# Tuning a minibinder against a peptidase M41 domain protein

The target was a peptidase M41 domain-containing protein from Planctomycetota.

Target sequence: MTDPQSESSPINDGDPPSETEGTESIAHRNELISTAHHEAGHAVMAVSLGRTIHKVSIAPGKPQFGAARLGHCEIKKGGSKGSHDRLEDDVLILLAGMVAEAQLTGRYCQRGAARDLKDVANLLCTRAASPRQHETLQRRMLSKTEHILSDAAHVEAIKTIANELLTKTTISGRLVRHHFQQAQQRKR

Starting binder: DDDDFDDDFDDLDDEINDGFNYHSAFYDLLEDSNVSFSIEQVKKFWRDFYEYAKEYIKENKGLSKKEIRKEIKKKFFEMLEEFLEELAAEQ

The two are predicted to dock like this:
């Protein structure tokens, strides 16, 4: 027993603690709001495309978002390939996160979008023969995602679901579908 | 018009297409660096890279396609490293 309470003295040695913590707290809250809109975008796109979602979460760490991997959609036969619509739908779901976040912030500036865009790149490599074709296709898919999510019912559903995520952290796919259906009914 | 990449860069497809997934590598390194970025910054990177590749091919028509592709891929990663450093400095 060598240390009876070795030094309970607070020391003010030029530690500037409070302003940094306040700034980090605001930045943390803003990041959480952005994440909630990001995940809401995935969820709303998935439901609007007929996918079944188990849950959506913004819990700390890596939230498991299953929208790109969950749900059973019948594959629509595009003219030349039977799986065109499934891959396109997967890309739309992946891009919806960053688009929904941009609706909140007014611009595309997302730390978390890199993983979604990597997944998009891996999906599109089977349809783009070159880096230039890839860029063209990705831009067209982004424009399509923006168009779909600009619909008033989609905008409303994203906001509602993001607020639910901020309050409850995790919500069920049934609640996502409920909010999307309610937003659709208010649309004229 | 000012964001259209179609015709200006179509000729590059035959010269640099070797099956390497440039976009997957790009976003993999962005993810690993955990930096914030904007779509405008990303568009500028790709425009700058394609402009470099276009000029490199024009100035090096005596090289084989294999040599050209190797040097363009090397330059891609050099430009990406600089891009990541610039993004990190803005955080």

Every structure and outcome here is a computed prediction, with no affinity measurement behind it.

1. The first candidate put leucine in place of the binder's Ser38 and histidine in place of Tyr50, and scored below the starting design. Leu38, in a loop, gained contact with the target's Arg107 and Cys109. In helix 3, however, Tyr50 had rested against target Pro131 and Arg132 and hydrogen-bonded to the Pro131 backbone, whereas the shorter histidine bonded to Glu135 instead. Either replacement could have been responsible.

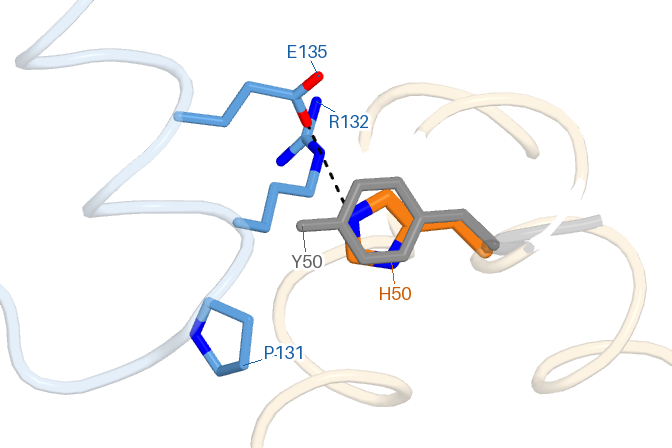
Histidine in place of Tyr50 near target Pro131, Arg132 and Glu135, with the old side chain gray, the new one orange and target residues blue. Only one of the repeated predictions is pictured each time, with dashes for its possible hydrogen bonds; only those that persist from model to model count as bonds in the text.

2. With isoleucine in place of Tyr27 and glutamate in place of Asp28, both in helix 2, the modelled interface deteriorated sharply. Tyr27 had lain against the target's Leu117 and Lys118 and hydrogen-bonded to Gln138, while Asp28 formed a salt bridge with Lys118. Isoleucine lacks tyrosine's reach and hydroxyl, and glutamate holds its charge farther out, but the candidate could not be placed reliably, so the cause stayed uncertain.

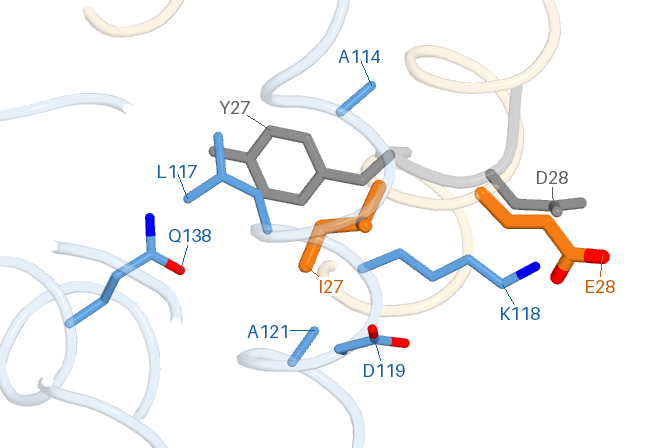
Isoleucine at 27 and glutamate at 28, laid onto the earlier design's pose, near target Leu117, Lys118 and Gln138.

3. Glycine in place of Asp10 left the design scoring about level with the start. This helix 1 position gave up its salt bridge to the target's Arg132 and now only grazed it. That charge pair was apparently dispensable, and the starting design remained the current lead.

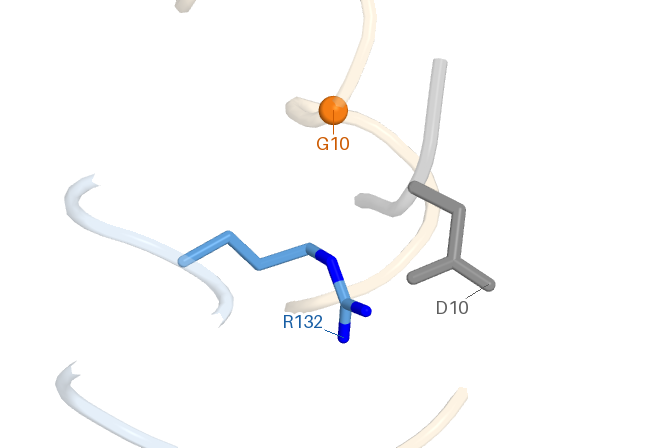
Glycine in place of Asp10, near target Arg132.

4. Arginine in place of Ser38 made the design less likely to bind, by the model. Serine had only brushed the target's Tyr108 and Cys109. Arginine leaned on Cys109, but elsewhere the binder's Phe9 lost touch with target Arg132. As with leucine, a larger side chain here added contact without yielding a better design.

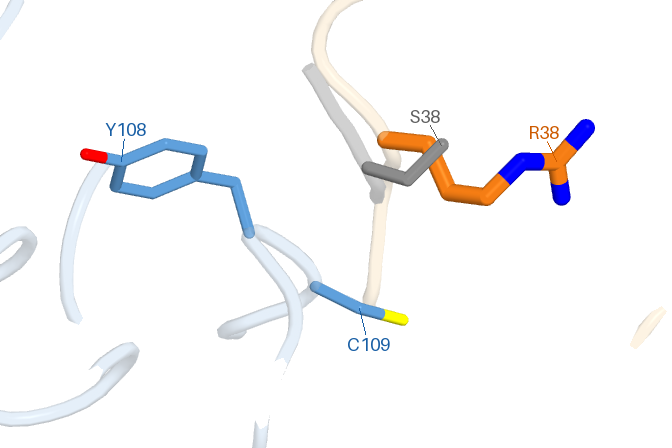
Arginine in place of Ser38, beside target Tyr108 and Cys109.

5. Next came tyrosine in place of Ser24, and the modelled interface improved. The helix 2 serine had hydrogen-bonded to the target's Asn122, whereas tyrosine lay against both Asn122 and Lys118. A broad ring can cover the hydrocarbon stretch of a lysine, which probably outweighed the lost bond. This candidate became the current lead.

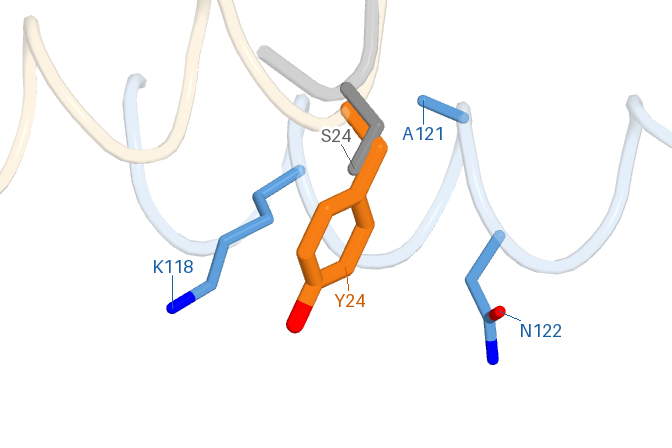
Tyrosine in place of Ser24, with target Lys118, Ala121 and Asn122.

6. Putting glycine in place of Asp32 made little difference to the prediction. Neither residue kept up any contact with the target from this spot in helix 2, so there was little to lose. The replacement was not kept.

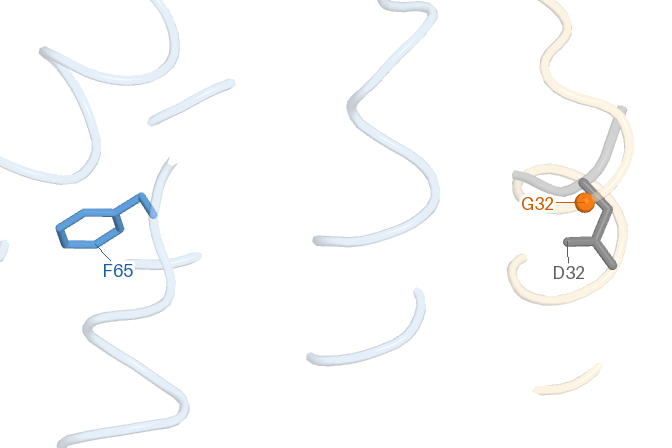
Glycine in place of Asp32, with target Phe65.

7. A candidate with phenylalanine in place of His23 and serine in place of Tyr24 scored far below the current lead, and the model found no dependable way to seat it. His23 had touched the target's Pro131 and His134 and hydrogen-bonded to Glu135. Serine at 24 merely restored the starting residue, which had allowed a defined complex, so suspicion fell on phenylalanine, perhaps too bulky for this site.

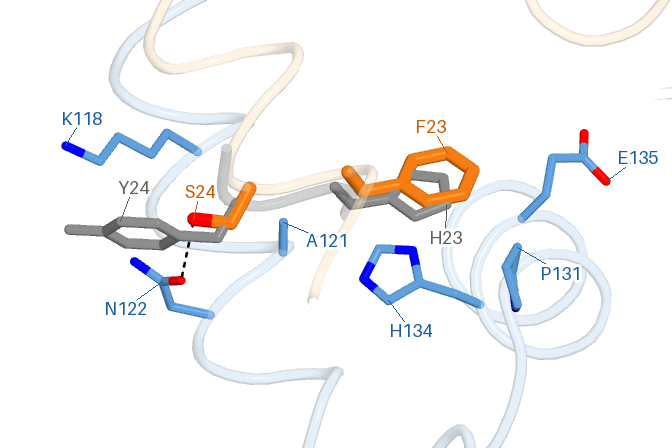
Phenylalanine at 23 and serine at 24, near target Lys118, Asn122, Pro131, His134 and Glu135.

8. Alanine in place of Tyr24, together with glutamate in place of Asn34, made binding less likely, by the model. Alanine only skimmed the target's Lys118 and Asn122, which the ring had covered. Glu34, in the loop after helix 2, kept contact with target Arg111 and added a backbone hydrogen bond to it. The missing ring was the likelier cause, though the pair was not separated.

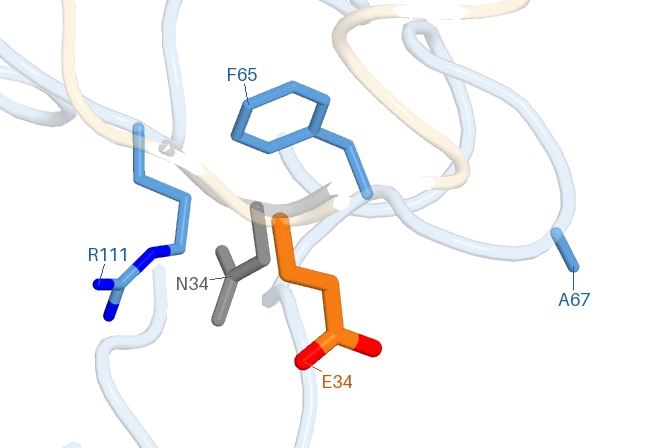
Glutamate in place of Asn34, with target Phe65, Ala67 and Arg111.

9. Serine in place of both Asp1 and Asn17 scored above the current lead. Position 1 had no lasting target contact before or after. Ser17, in a loop, preserved asparagine's hydrogen bond to the backbone of target Ala129 and also nestled against that residue, while the binder's His23 gained a bond to the target's Pro131 backbone. A closer fit may have helped, but neither serine could be credited alone. Both were carried forward.

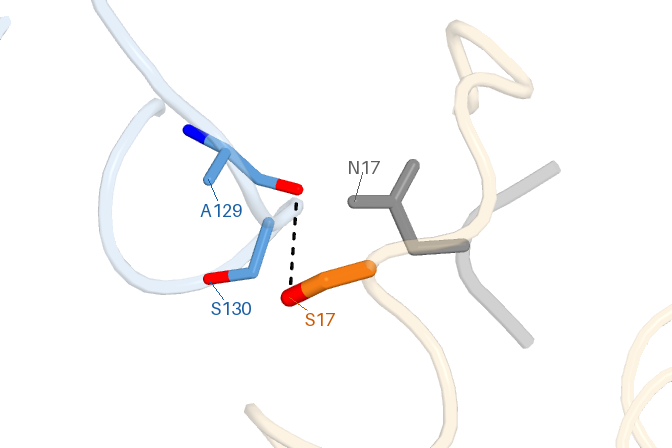
Serine in place of Asn17, beside target Ala129 and Ser130.

10. With aspartate in place of Asn34, the modelled interface held steady. Aspartate retained the backbone hydrogen bond to the target's Arg111 and added a salt bridge, while the binder's Ile39 lost contact with target Met98. Exposed charge pairs compete with water, which may explain the lack of gain. Asn34 stayed.

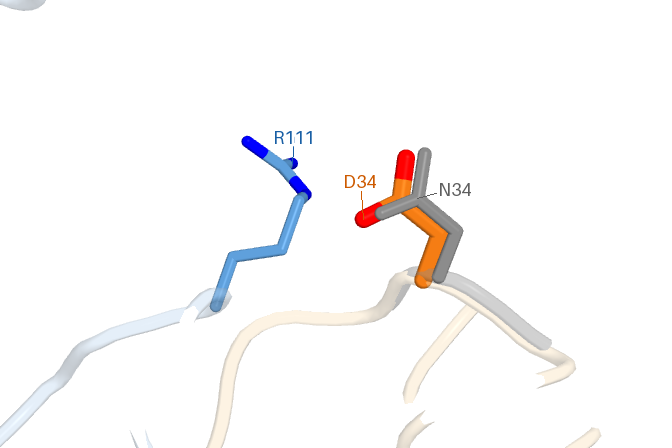
Aspartate in place of Asn34, next to target Arg111.

11. Proline in place of Tyr24 left the design much less likely to bind, by the model. It touched the target's Ala121, Asn122 and Cys125 but no longer Lys118. Hydrogen bonds from the binder's Asn21, His23 and Phe37 to the target backbone also disappeared, suggesting that proline disturbed the seating of the binder well beyond its own position.

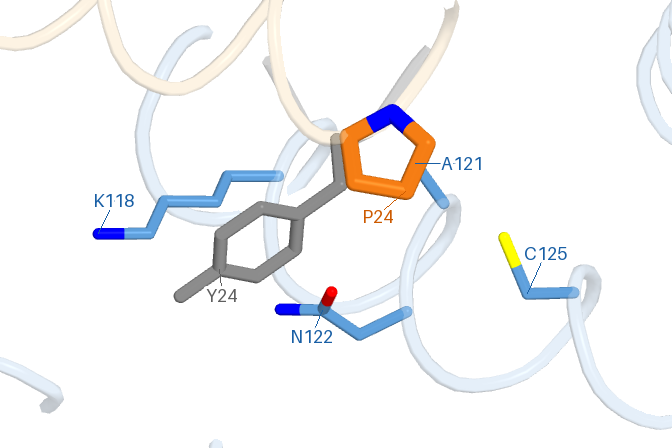
Proline in place of Tyr24, among target Lys118, Ala121, Asn122 and Cys125.

12. One position earlier, proline in place of His23 improved the modelled interface. Histidine had contacted the target's Pro131, His134 and Glu135, whereas proline touched only His134. Elsewhere some contacts lapsed, but the binder's Phe5 settled against target Arg132 and Glu135, and Asp10 regained its salt bridge to Arg132. A compact, rigid residue at the very start of helix 2 may have let the surroundings fit better. This became the current lead.

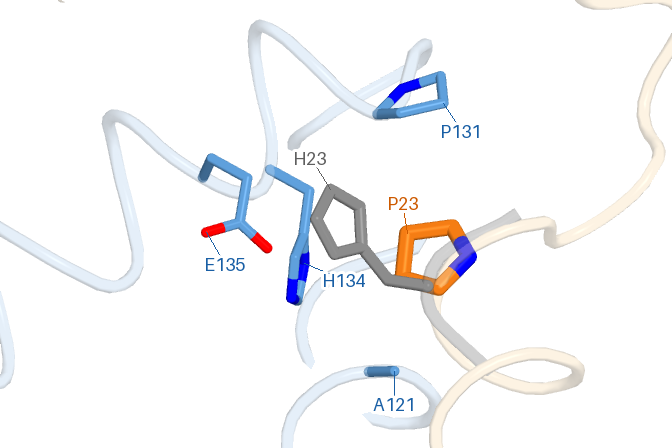
Proline in place of His23, near target Ala121, Pro131, His134 and Glu135.

13. Asparagine in place of Asp13 scored below the current lead. The helix 1 residue kept its hydrogen bond to the target's Ser130 but lost the salt bridge to Arg132. The binder's Phe5 also came away, and Trp46 lost its hydrogen bond to target Glu135. Since the two side chains are nearly the same shape, the negative charge was probably what mattered.

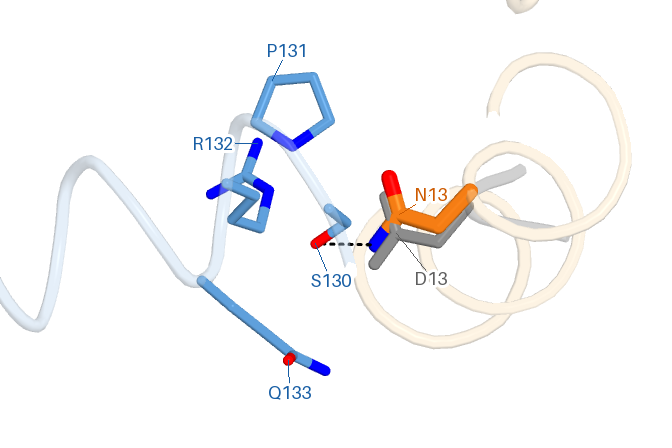
Asparagine in place of Asp13, with target Ser130, Pro131, Arg132 and Gln133.

14. The modelled interface deteriorated badly with glutamine in place of Phe37. This loop phenylalanine had sat against the target's Ala113, Ala114 and Leu117, with a backbone-to-backbone hydrogen bond to Gln110. Glutamine lost all of that and merely brushed target Tyr108 and Cys109. A flexible, polar side chain was presumably a poor match for the hydrophobic patch.

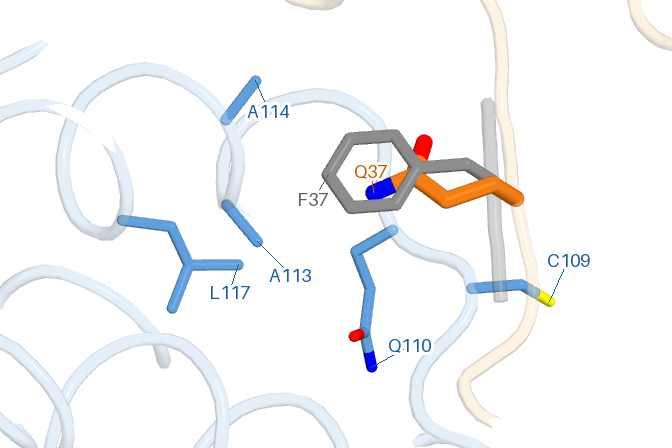
Glutamine in place of Phe37, with target Cys109, Gln110, Ala113, Ala114 and Leu117.

15. Methionine in place of Tyr24 and threonine in place of Ile39 gave a design that scored below the current lead. Methionine reached the target's Asn122 but not Lys118, and the smaller, more polar threonine in helix 3 gave up isoleucine's contact with target Tyr108. Both replacements uncovered target surface, so either might have done the harm.

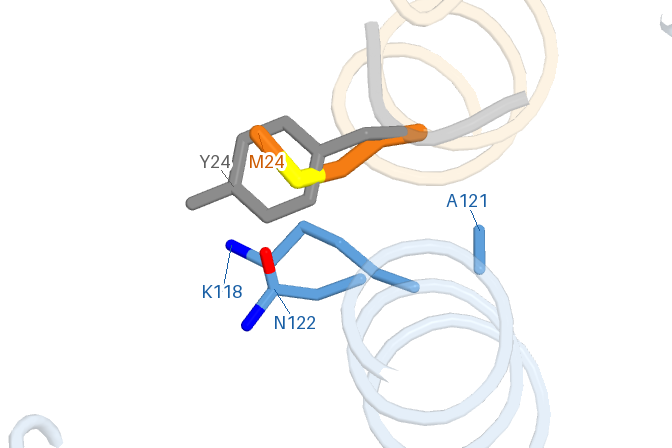
Methionine in place of Tyr24, near target Lys118, Ala121 and Asn122.

16. With leucine in place of Phe5, the design was about as likely to bind as before, by the model. Leucine lay against the target's Arg132 and Glu135 just as phenylalanine had, so this loop position did not seem to need an aromatic ring. The current lead kept Phe5.

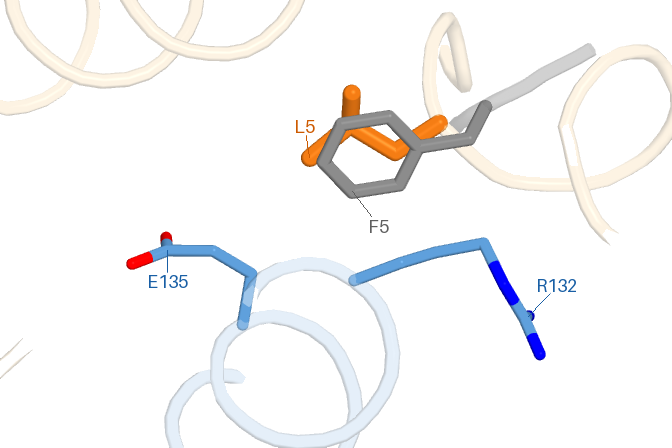
Leucine in place of Phe5, against target Arg132 and Glu135.

17. Asparagine in place of Asp13, now paired with leucine in place of Pro23, scored far below the current lead. Asn13 lost both the salt bridge to the target's Arg132 and the hydrogen bond to Ser130. Leucine reached past target His134 to Glu135 and Gln138, yet the drop exceeded that for Asn13 alone. As with phenylalanine, hydrophobic bulk at 23 appeared unwelcome.

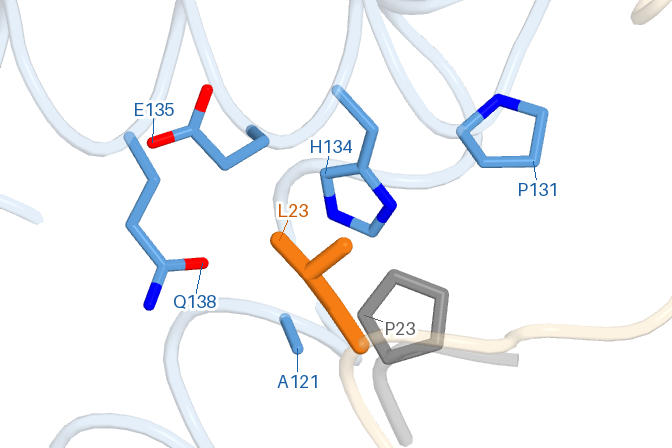
Leucine in place of Pro23, near target Pro131, His134, Glu135 and Gln138.

18. Aspartate in place of Ser36 and methionine in place of Trp46 caused a steep deterioration in the modelled interface. The loop serine had hardly met the target, and aspartate gained a hydrogen bond to the backbone of target Arg111. In helix 3, Trp46 had covered target Pro131 and Glu135 and hydrogen-bonded to the latter, while methionine held no contact. Losing tryptophan was the more plausible cause, though it was never tested alone.

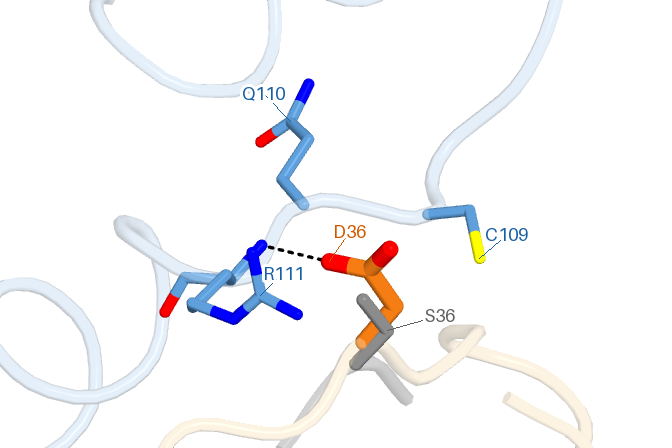
Aspartate in place of Ser36, beside target Cys109, Gln110 and Arg111.

The best design was candidate 12, carrying Ser1, Ser17, Pro23 and Tyr24. It scored far above the start, with a confidently predicted interface.

Final binder: SDDDFDDDFDDLDDEISDGFNYPYAFYDLLEDSNVSFSIEQVKKFWRDFYEYAKEYIKENKGLSKKEIRKEIKKKFFEMLEEFLEELAAEQ

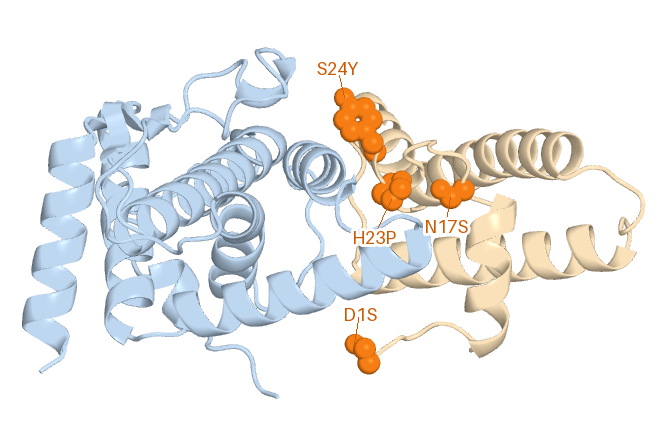
The final complex, with the target pale blue, the binder pale orange and side chains that differ from the start as orange spheres.

For this target, the predictions favor aromatic cover at a few sites: binder Phe37 on the hydrophobic patch of target Ala113, Ala114 and Leu117, and binder Tyr24 across target Lys118 and Asn122. They also favor a negative charge at binder position 13, facing target Ser130 and Arg132, and a compact proline at 23 against target His134. Ser17 suited the target's Ala129 backbone, though it arrived together with Ser1. Binder Tyr27, Asp28, Ile39, Trp46 and Tyr50 look worth keeping, with the caveat that each was replaced only as part of a pair.

The model tolerated the replacements tried singly at binder positions 5, 10, 32 and 34. It argues against a polar residue at 37, proline or a small side chain at 24, hydrophobic bulk at 23, a neutral residue at 13 and a larger one at 38. Extra contacts or salt bridges did not in themselves improve predicted binding.